# Redesigning a minibinder against FliW

The surface of FliW covered in this run was a patch of beta strands bordered by proline-rich loops, with aromatic and aliphatic side chains across the middle and a glutamate at one edge. The target was this flagellar assembly factor from Myxococcota, possibly just one domain of it, and the binder was a helical minibinder of 84 residues.

Target sequence: MTMPLGIPGFVQAQEFFLLDHRPGSMFRWLQCVNLPELAFVVVDPLTAIPDYPVDLVRRSVNFLDLDPDEDMIVLAICTVPPAPEPPTLNLLAPIGIGLTSRRGAQVVLHETGFGPREEFLPPRP

Starting binder: MSIFEFFLLHAKDPAEAFLEFFKRLTPEQKEVIIKGVIAAAKKASGAEAKKLKEFAKAILEYLKKNSPELYEKYKSELEAVVAR

This is the structural model for those sequences.
């Protein structure tokens, strides 16, 4: 998949694989292709927030010119610190990815009240 | 961060857990992960470098048996990581 704008702080990180951490895990990896030492843990934000505003994410990535009928996935970057600190999700700036075009972007959801370090209590990774 | 840092921090047996993950990858994905181990090893020191040697050794043994083309392509660089 391609992220034409990169990720904030890593504008050169534009090509990624989405990899499963292991079968059945909620955790996945955005593994950078062109910076192979770089990867992000990602989670579907609906896992933590069932009413997460995925329609707003869709509208926020309209500049990618996704097809109107194209399915999209939404991912939130997850930080998993050493125990005992809980993992956190960046719910302020999710990533939207068109499944057919394979184009995606990280976008900021202004005025939603979500923060960049929202704690959640997942099953162990 | 890197996938390797995650396994080091959170896995009971980091090399074993990493290899289970690695085995499920496509050849193209495996190649990117191999490059990632090599790049991470250049930056690592101390305990992290020691654990990355274990990852590199596990990869070498797996590739020798299962992926001759990737083995021949990367064996010199992976051996350099192991030898540090």
């Amino acid at each position: 998949m391609t992220m034409p704008l990169g990720i904030p702080g890593f504008v050169q990180a534009q090509e990624f694989f989405l990899l499963d951490h292991r079968p059945g895990s909620m955790f996945r990896w955005l593994q950078c292709v062109n910076l192979p030492e770089l990867a992000f843990v990602v989670v579907d934000p609906l896992t933590a927030i069932p009413d997460y505003p995925v329609d707003l994410v869709r509208r926020s990535v309209n500049f990618l010119d996704l097809d109107p009928d194209e399915d999209m996935i939404v991912l939130a970057i997850c930080t998993v610190p050493p125990a005992p600190e809980p993992p956190t999700l960046n719910l302020l700036a999710p990533i939207g990815i068109g499944l057919t075009s394979r184009r995606g972007a990280q976008v900021v959801l202004h005025e939603t009240g979500f923060g960049p370090r929202e704690e959640f209590l997942p099953p162990r990774p | 961060m890197s996938i390797f840092e995650f396994f080091l921090l959170h896995a009971k047996d980091p090399a074993e857990a990493f290899l289970e993950f690695f085995k499920r990858l496509t050849p193209e994905q495996k190649e990117v992960i191999i490059k990632g181990v090599i790049a991470a090893a250049k930056k690592a020191s101390g305990a992290e470098a020691k654990k990355l040697k274990e990852f590199a050794k596990a990869i070498l043994e797996y590739l020798k048996k299962n992926s001759p083309e990737l083995y021949e392509k990367y064996k010199s660089e992976l051996e350099a990581v192991v030898a540090r």

All the structures and binding outcomes here were computed, and none was measured.

At the start, the binder's first helix lay against target H21, W29, A39, V41 and V80. Its second helix met target L19 and the loop from H21 to P23, while its third ran from target F17 to E37. In each round, a script changed the baseline, meaning the best design so far.

## Round 1: Q to E at position 29, K to Q at position 30

The model suggested that these changes raised affinity for FliW. Binder E29 rested against target F17 and L19, as the glutamine had, and position 30 had no steady target contact either way. The pair made the binder more negative, but the contacts did not explain the gain. Both changes entered the baseline.

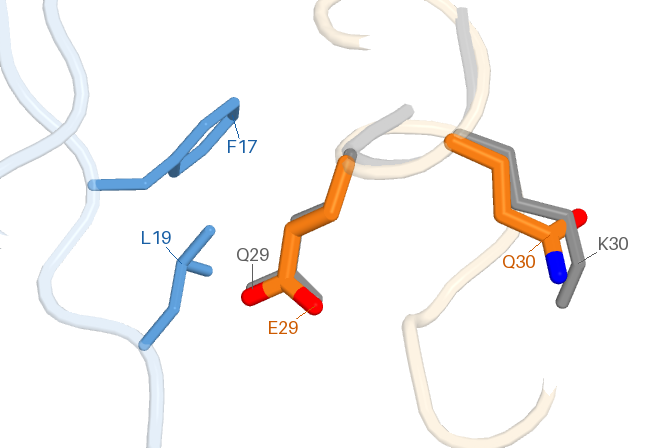
Q to E at position 29 and K to Q at position 30 near target F17 and L19, with old side chains gray, new ones orange and target residues blue. Throughout, dashed lines are the polar contacts of just the one model drawn; only those that persist from model to model count as bonds in the text.

## Round 2: M to K at position 1, L to M at position 19

Judged against the baseline, this pair improved predicted binding. Binder K1 kept the methionine's hydrogen bond to target A39, a backbone-to-backbone link that needs no particular side chain. Binder position 19, in the second helix, stayed off the interface. Both changes were carried forward, though no new contact accounted for the improvement.

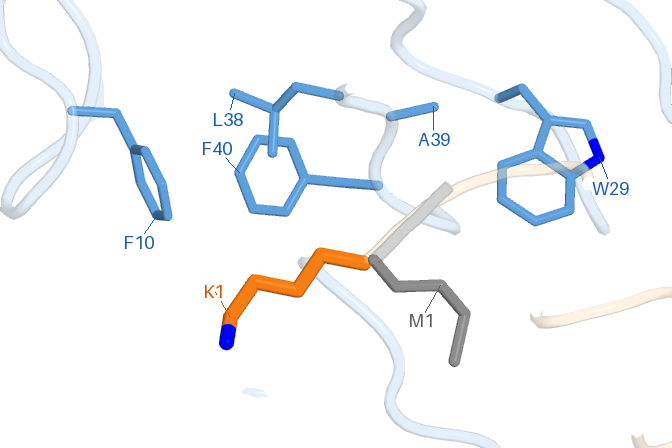
M to K at position 1, with target F10, W29, L38, A39 and F40.

## Round 3: K to M at position 1, F to Y at position 6

These changes yielded a much looser binder in the prediction. The backbone bond at position 1 survived. In the first helix, binder Y6 kept the phenylalanine's contacts with target H21, W29, V41 and V80 but lost P125. Binder F7 also left target H21, and binder A39 left target E37. A hydroxyl may be awkward in this largely nonpolar site, although the return to methionine could have contributed.

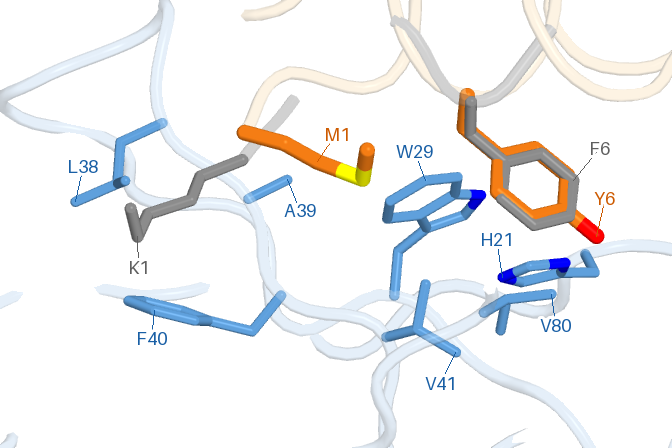
F to Y at position 6 and K to M at position 1, with target H21, W29, A39, V41 and V80 among the residues shown.

## Round 4: F to W at position 6, R to K at position 24

Predicted binding came out worse with this pair. Despite its larger ring, binder W6 lost target V80 and P125. In the second helix, binder R24 had hydrogen-bonded to the backbone of target H21 and lain against R22 and P23, whereas lysine only grazed P23. Binder F7 and F21 also lost target H21, so either change could have loosened the hold on that loop.

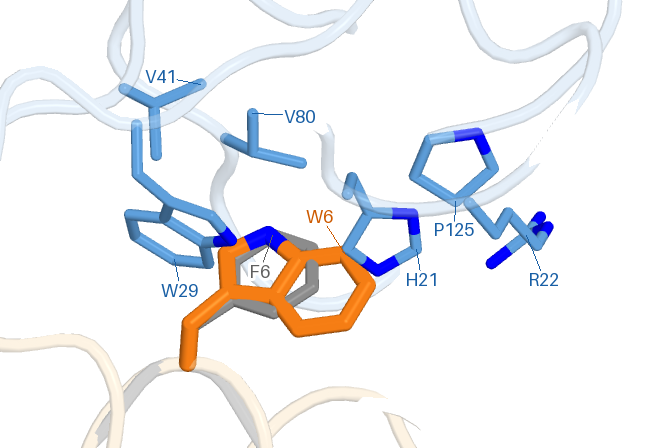
F to W at position 6, with target H21, R22, W29, V41, V80 and P125.

## Round 5: F to W at position 6, V to A at position 32

The model put affinity far below the baseline. Binder W6 retained only target H21 and W29. In the third helix, binder V32 had touched target F17, Q31, V33 and P36, but the smaller alanine reached just F17. Binder F7 gained target W29, while binder L25 lost target L19. An oversized ring and an underfilled site probably both hurt.

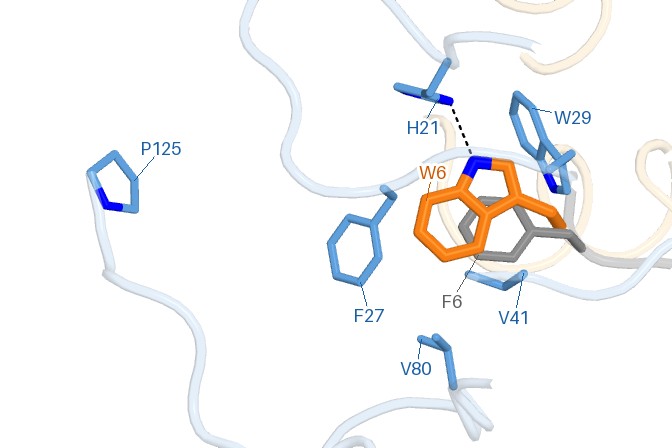
F to W at position 6, with target H21, F27, W29, V41, V80 and P125.

## Round 6: S to A at position 2, G to F at position 36

Compared with the baseline, these changes sharply diminished predicted binding, and the binder could not be placed with confidence. Binder S2 had brushed target W29, E37 and A39, and binder G36 had skimmed target P36 and E37. Glycine lets a helix approach closely, so a phenyl ring may have had no room, though it was not tested alone.

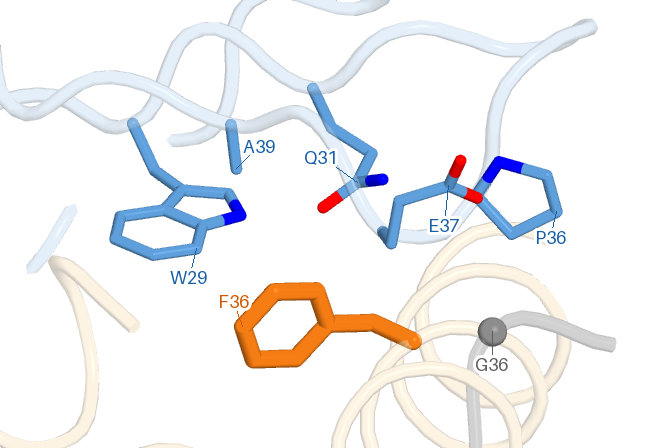
G to F at position 36, with target W29, Q31, P36, E37 and A39.

## Round 7: S to N at position 67

This change yielded a binder predicted to be roughly equivalent to the baseline. Neither small polar residue made steady target contact from this binder loop, which fitted the neutral result. The serine stayed.

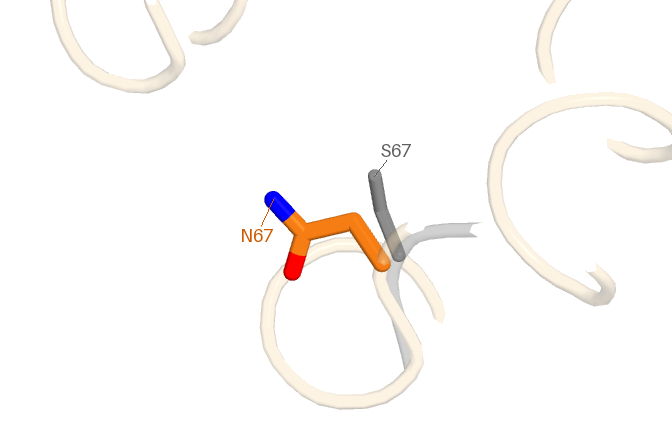
S to N at position 67, with no target residue close enough to draw.

## Round 8: F to I at position 21, R to M at position 24

This pair fared far worse in predicted binding, with no reliable placement on the target. Binder F21 had nestled against target L19, H21 and W29, while binder R24 bonded to the target's backbone. Isoleucine lacks the flat ring and methionine cannot donate that hydrogen bond, so the second helix plausibly lost both its anchors.

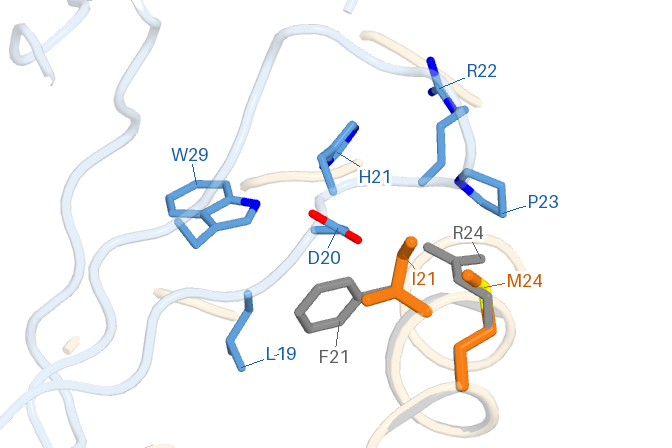
F to I at position 21 and R to M at position 24, laid onto the earlier pose, with target L19 through P23 and W29.

## Round 9: H to L at position 10

The model suggested a large drop in affinity. Binder H10, in the first helix, had both touched target V80 and hydrogen-bonded to its backbone. Leucine kept the touch but could not make the bond, and a new contact between binder L9 and target P82 did not compensate. This single change suggested that the site needed a polar partner.

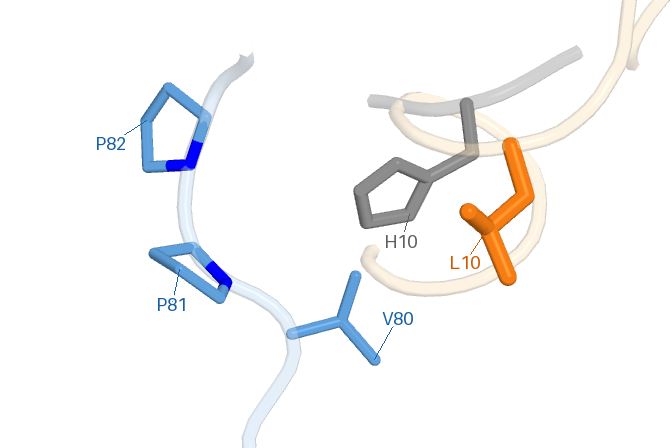
H to L at position 10, with target V80, P81 and P82.

## Round 10: R to W at position 24

Against the baseline, tryptophan reduced predicted binding. It made no steady target contact, giving up the arginine's bond to target H21 and its packing on R22 and P23, although binder L9 gained target P82. Arginine's long reach and hydrogen-bonding tip seemed to suit this loop better than a rigid ring.

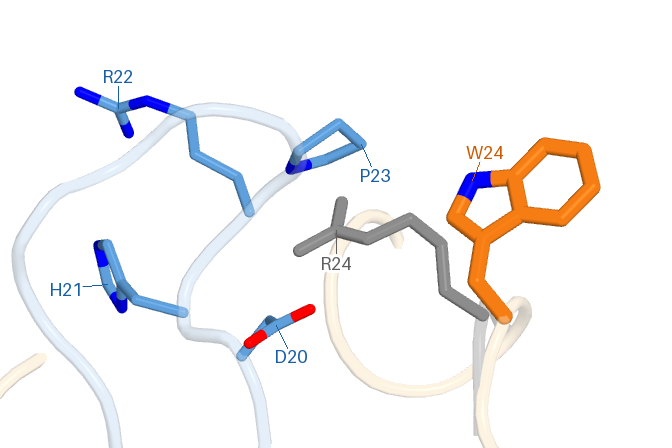
R to W at position 24, with target D20, H21, R22 and P23.

## Round 11: I to M at position 3, L to S at position 25

Together these changes yielded a looser predicted binder. Binder I3, early in the first helix, had spanned target W29 and A39, but methionine kept only W29. In the loop after the second helix, serine lost the leucine's contact with target L19. Binder V32 also lost target P36, and binder I33 lost target Q31. Thinner nonpolar packing was a likely cause.

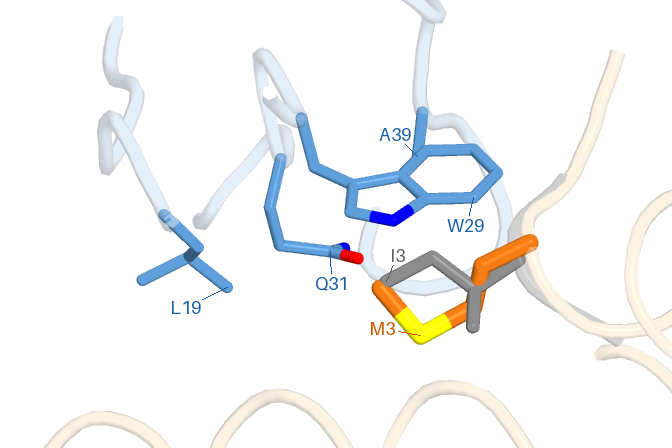
I to M at position 3, with target L19, W29, Q31 and A39.

## Round 12: K to R at position 1

Predicted binding came out about the same. Binder R1 preserved the positive charge and the backbone bond to target A39, and added a contact with target F40. That extra touch brought no clear benefit, and lysine remained.

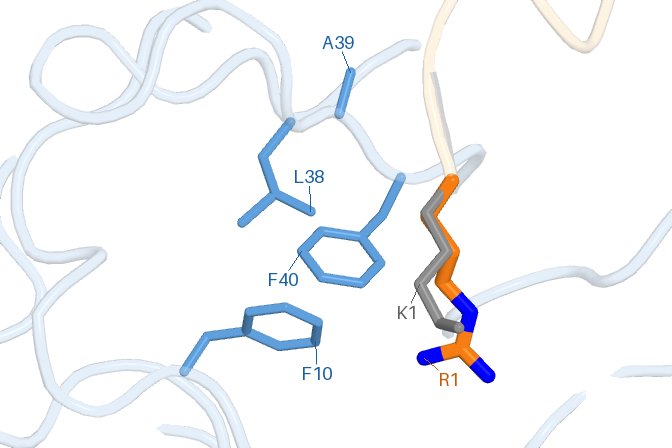
K to R at position 1, with target F10, L38, A39 and F40.

## Round 13: K to W at position 35

According to the model, this change left affinity much lower. Tryptophan lay on target P36 as the lysine had, and binder K1 gained target F40. However, binder V32 lost target P36 and binder F7 lost target H21. The bulky ring on the third helix may have shifted how the binder sat.

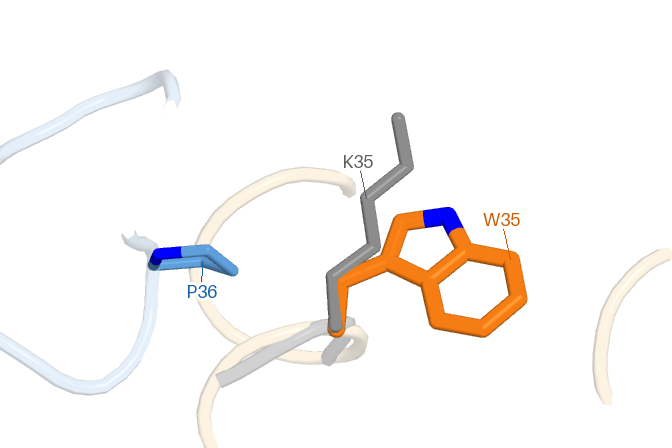
K to W at position 35, with target P36.

## Round 14: I to T at position 3, A to L at position 40

Judged against the baseline, this pair weakened predicted binding. The smaller, more polar binder T3 held target W29 but lost A39. In the third helix, binder L40 pressed on target E37, which the alanine had only grazed, while binder A39 lost that contact. Binder F21 gained target D20. Poorer packing at position 3 or a greasy leucine beside a charge could have been responsible.

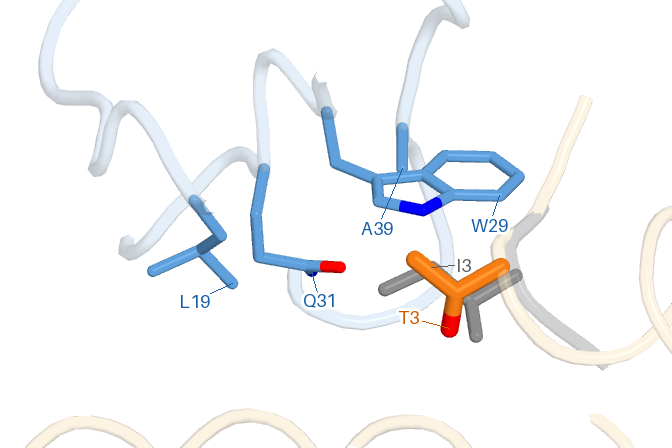
I to T at position 3, with target L19, W29, Q31 and A39.

## Round 15: V to L at position 37

This change yielded a binder predicted to be tighter. Neither residue made steady target contact, so the interface offered no explanation. Leucine favors helices more than valine does and may have steadied the binder's third helix. It joined the baseline.

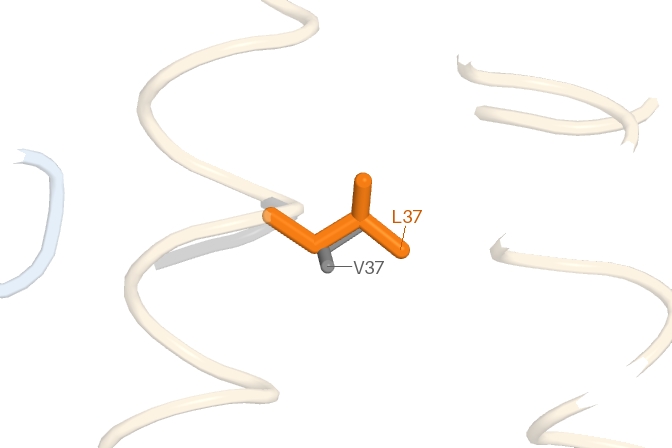
V to L at position 37, with no target residue close enough to draw.

## Round 16: K to P at position 1, V to F at position 32

Predicted binding was far worse with this pair. Binder P1 kept the backbone bond to target A39 and added target L38 and F40. Binder F32 retained target F17 and V33 but lost Q31 and P36. Binder L25 also left target L19, and binder E28 left target F17. The ring may have propped the third helix away, though proline's share was unresolved.

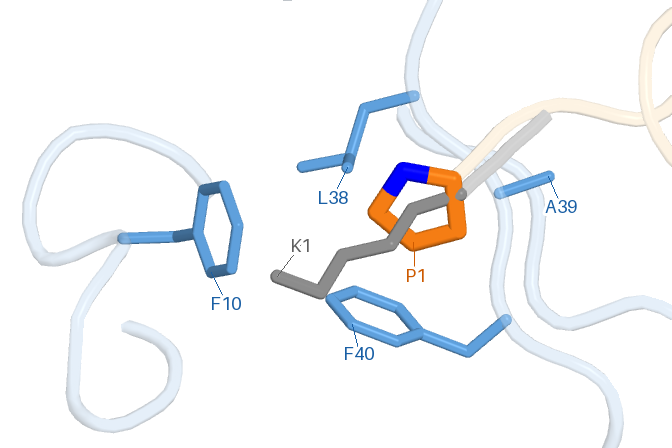
K to P at position 1, with target F10, L38, A39 and F40.

## Round 17: L to M at position 9

The model left affinity about where it was. From the first helix, methionine settled against target P82, which leucine had barely reached. This peripheral contact apparently mattered little, and the change was not kept.

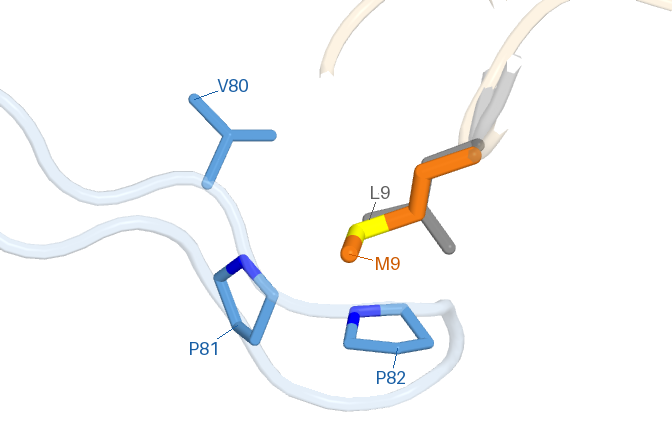
L to M at position 9, with target V80, P81 and P82.

## Round 18: I to L at position 3, F to Q at position 6

Relative to the baseline, these changes greatly diminished predicted binding. Binder L3 kept target W29 but lost A39. Binder Q6 kept target W29 and V41 but lost H21 and V80, and binder V32 lost target P36. A flexible amide was probably a poor substitute for a phenyl ring, and leucine's different branching may have added to the loss.

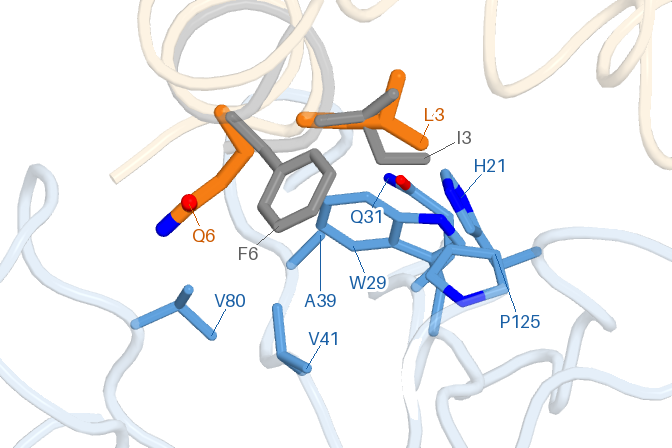
I to L at position 3 and F to Q at position 6, with target H21, W29, Q31, A39, V41, V80 and P125.

## Round 19: I to S at position 3, F to H at position 21

This pair yielded a far looser predicted binder, whose position on FliW was uncertain. Binder I3 and F21 had both leaned on target W29, also covering target A39 and target L19 and H21 respectively. Making both smaller and more polar likely stripped away nonpolar packing around that tryptophan.

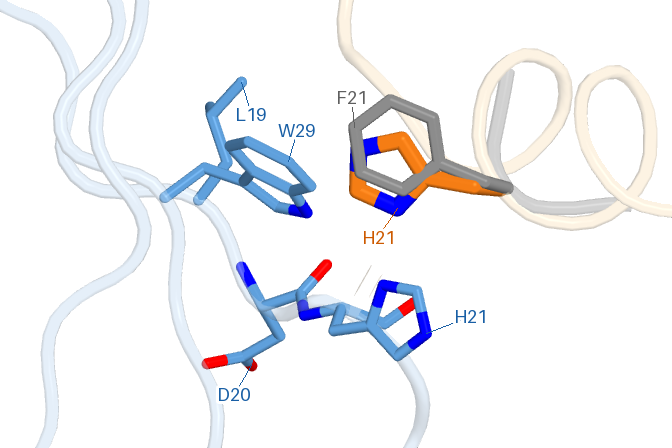
I to S at position 3 and F to H at position 21, laid onto the earlier pose, with target L19, D20, H21 and W29.

## The best design

The design from round 15 was the best overall, with a confidently modelled interface and far better predicted binding than the start. It carried M to K at position 1, L to M at position 19, Q to E at position 29, K to Q at position 30 and V to L at position 37.

Final binder: KSIFEFFLLHAKDPAEAFMEFFKRLTPEEQEVIIKGLIAAAKKASGAEAKKLKEFAKAILEYLKKNSPELYEKYKSELEAVVAR

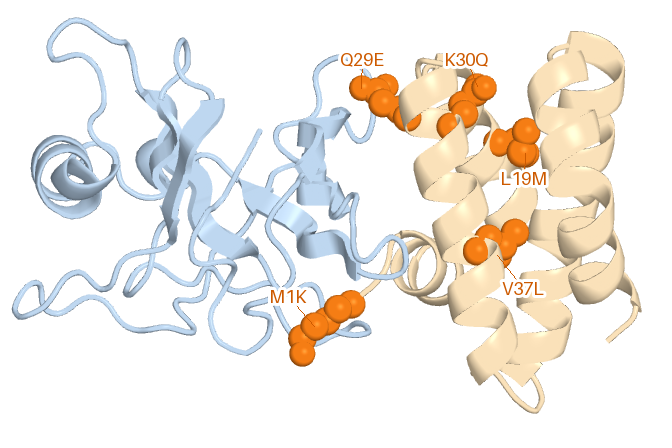
The final complex, with the target pale blue, the binder pale orange and side chains that differ from the start as orange spheres.

## What FliW wants from a binder

The predictions favored a closely fitted nonpolar core: binder I3, F6 and F21 around target W29, binder L25 on target L19, and a medium-sized V32 between target F17 and P36. Every variant that altered these positions fared worse, although each carried a second change.

Around that core, they favored side chains able to hydrogen-bond to the target's backbone, with binder H10 reaching target V80 and binder R24 reaching target H21. The best design also retained the backbone bond from binder position 1 to target A39, and a salt bridge from binder K43 to target E37 that no round tested.

The predictions argued against tryptophan at binder positions 24 and 35 and leucine at 10. Less directly, they disfavored bulk at 36, larger or more polar residues at 6, and shrinking or enlarging 32. The predicted gains came from keeping the core intact while changing residues at its margins or away from the target.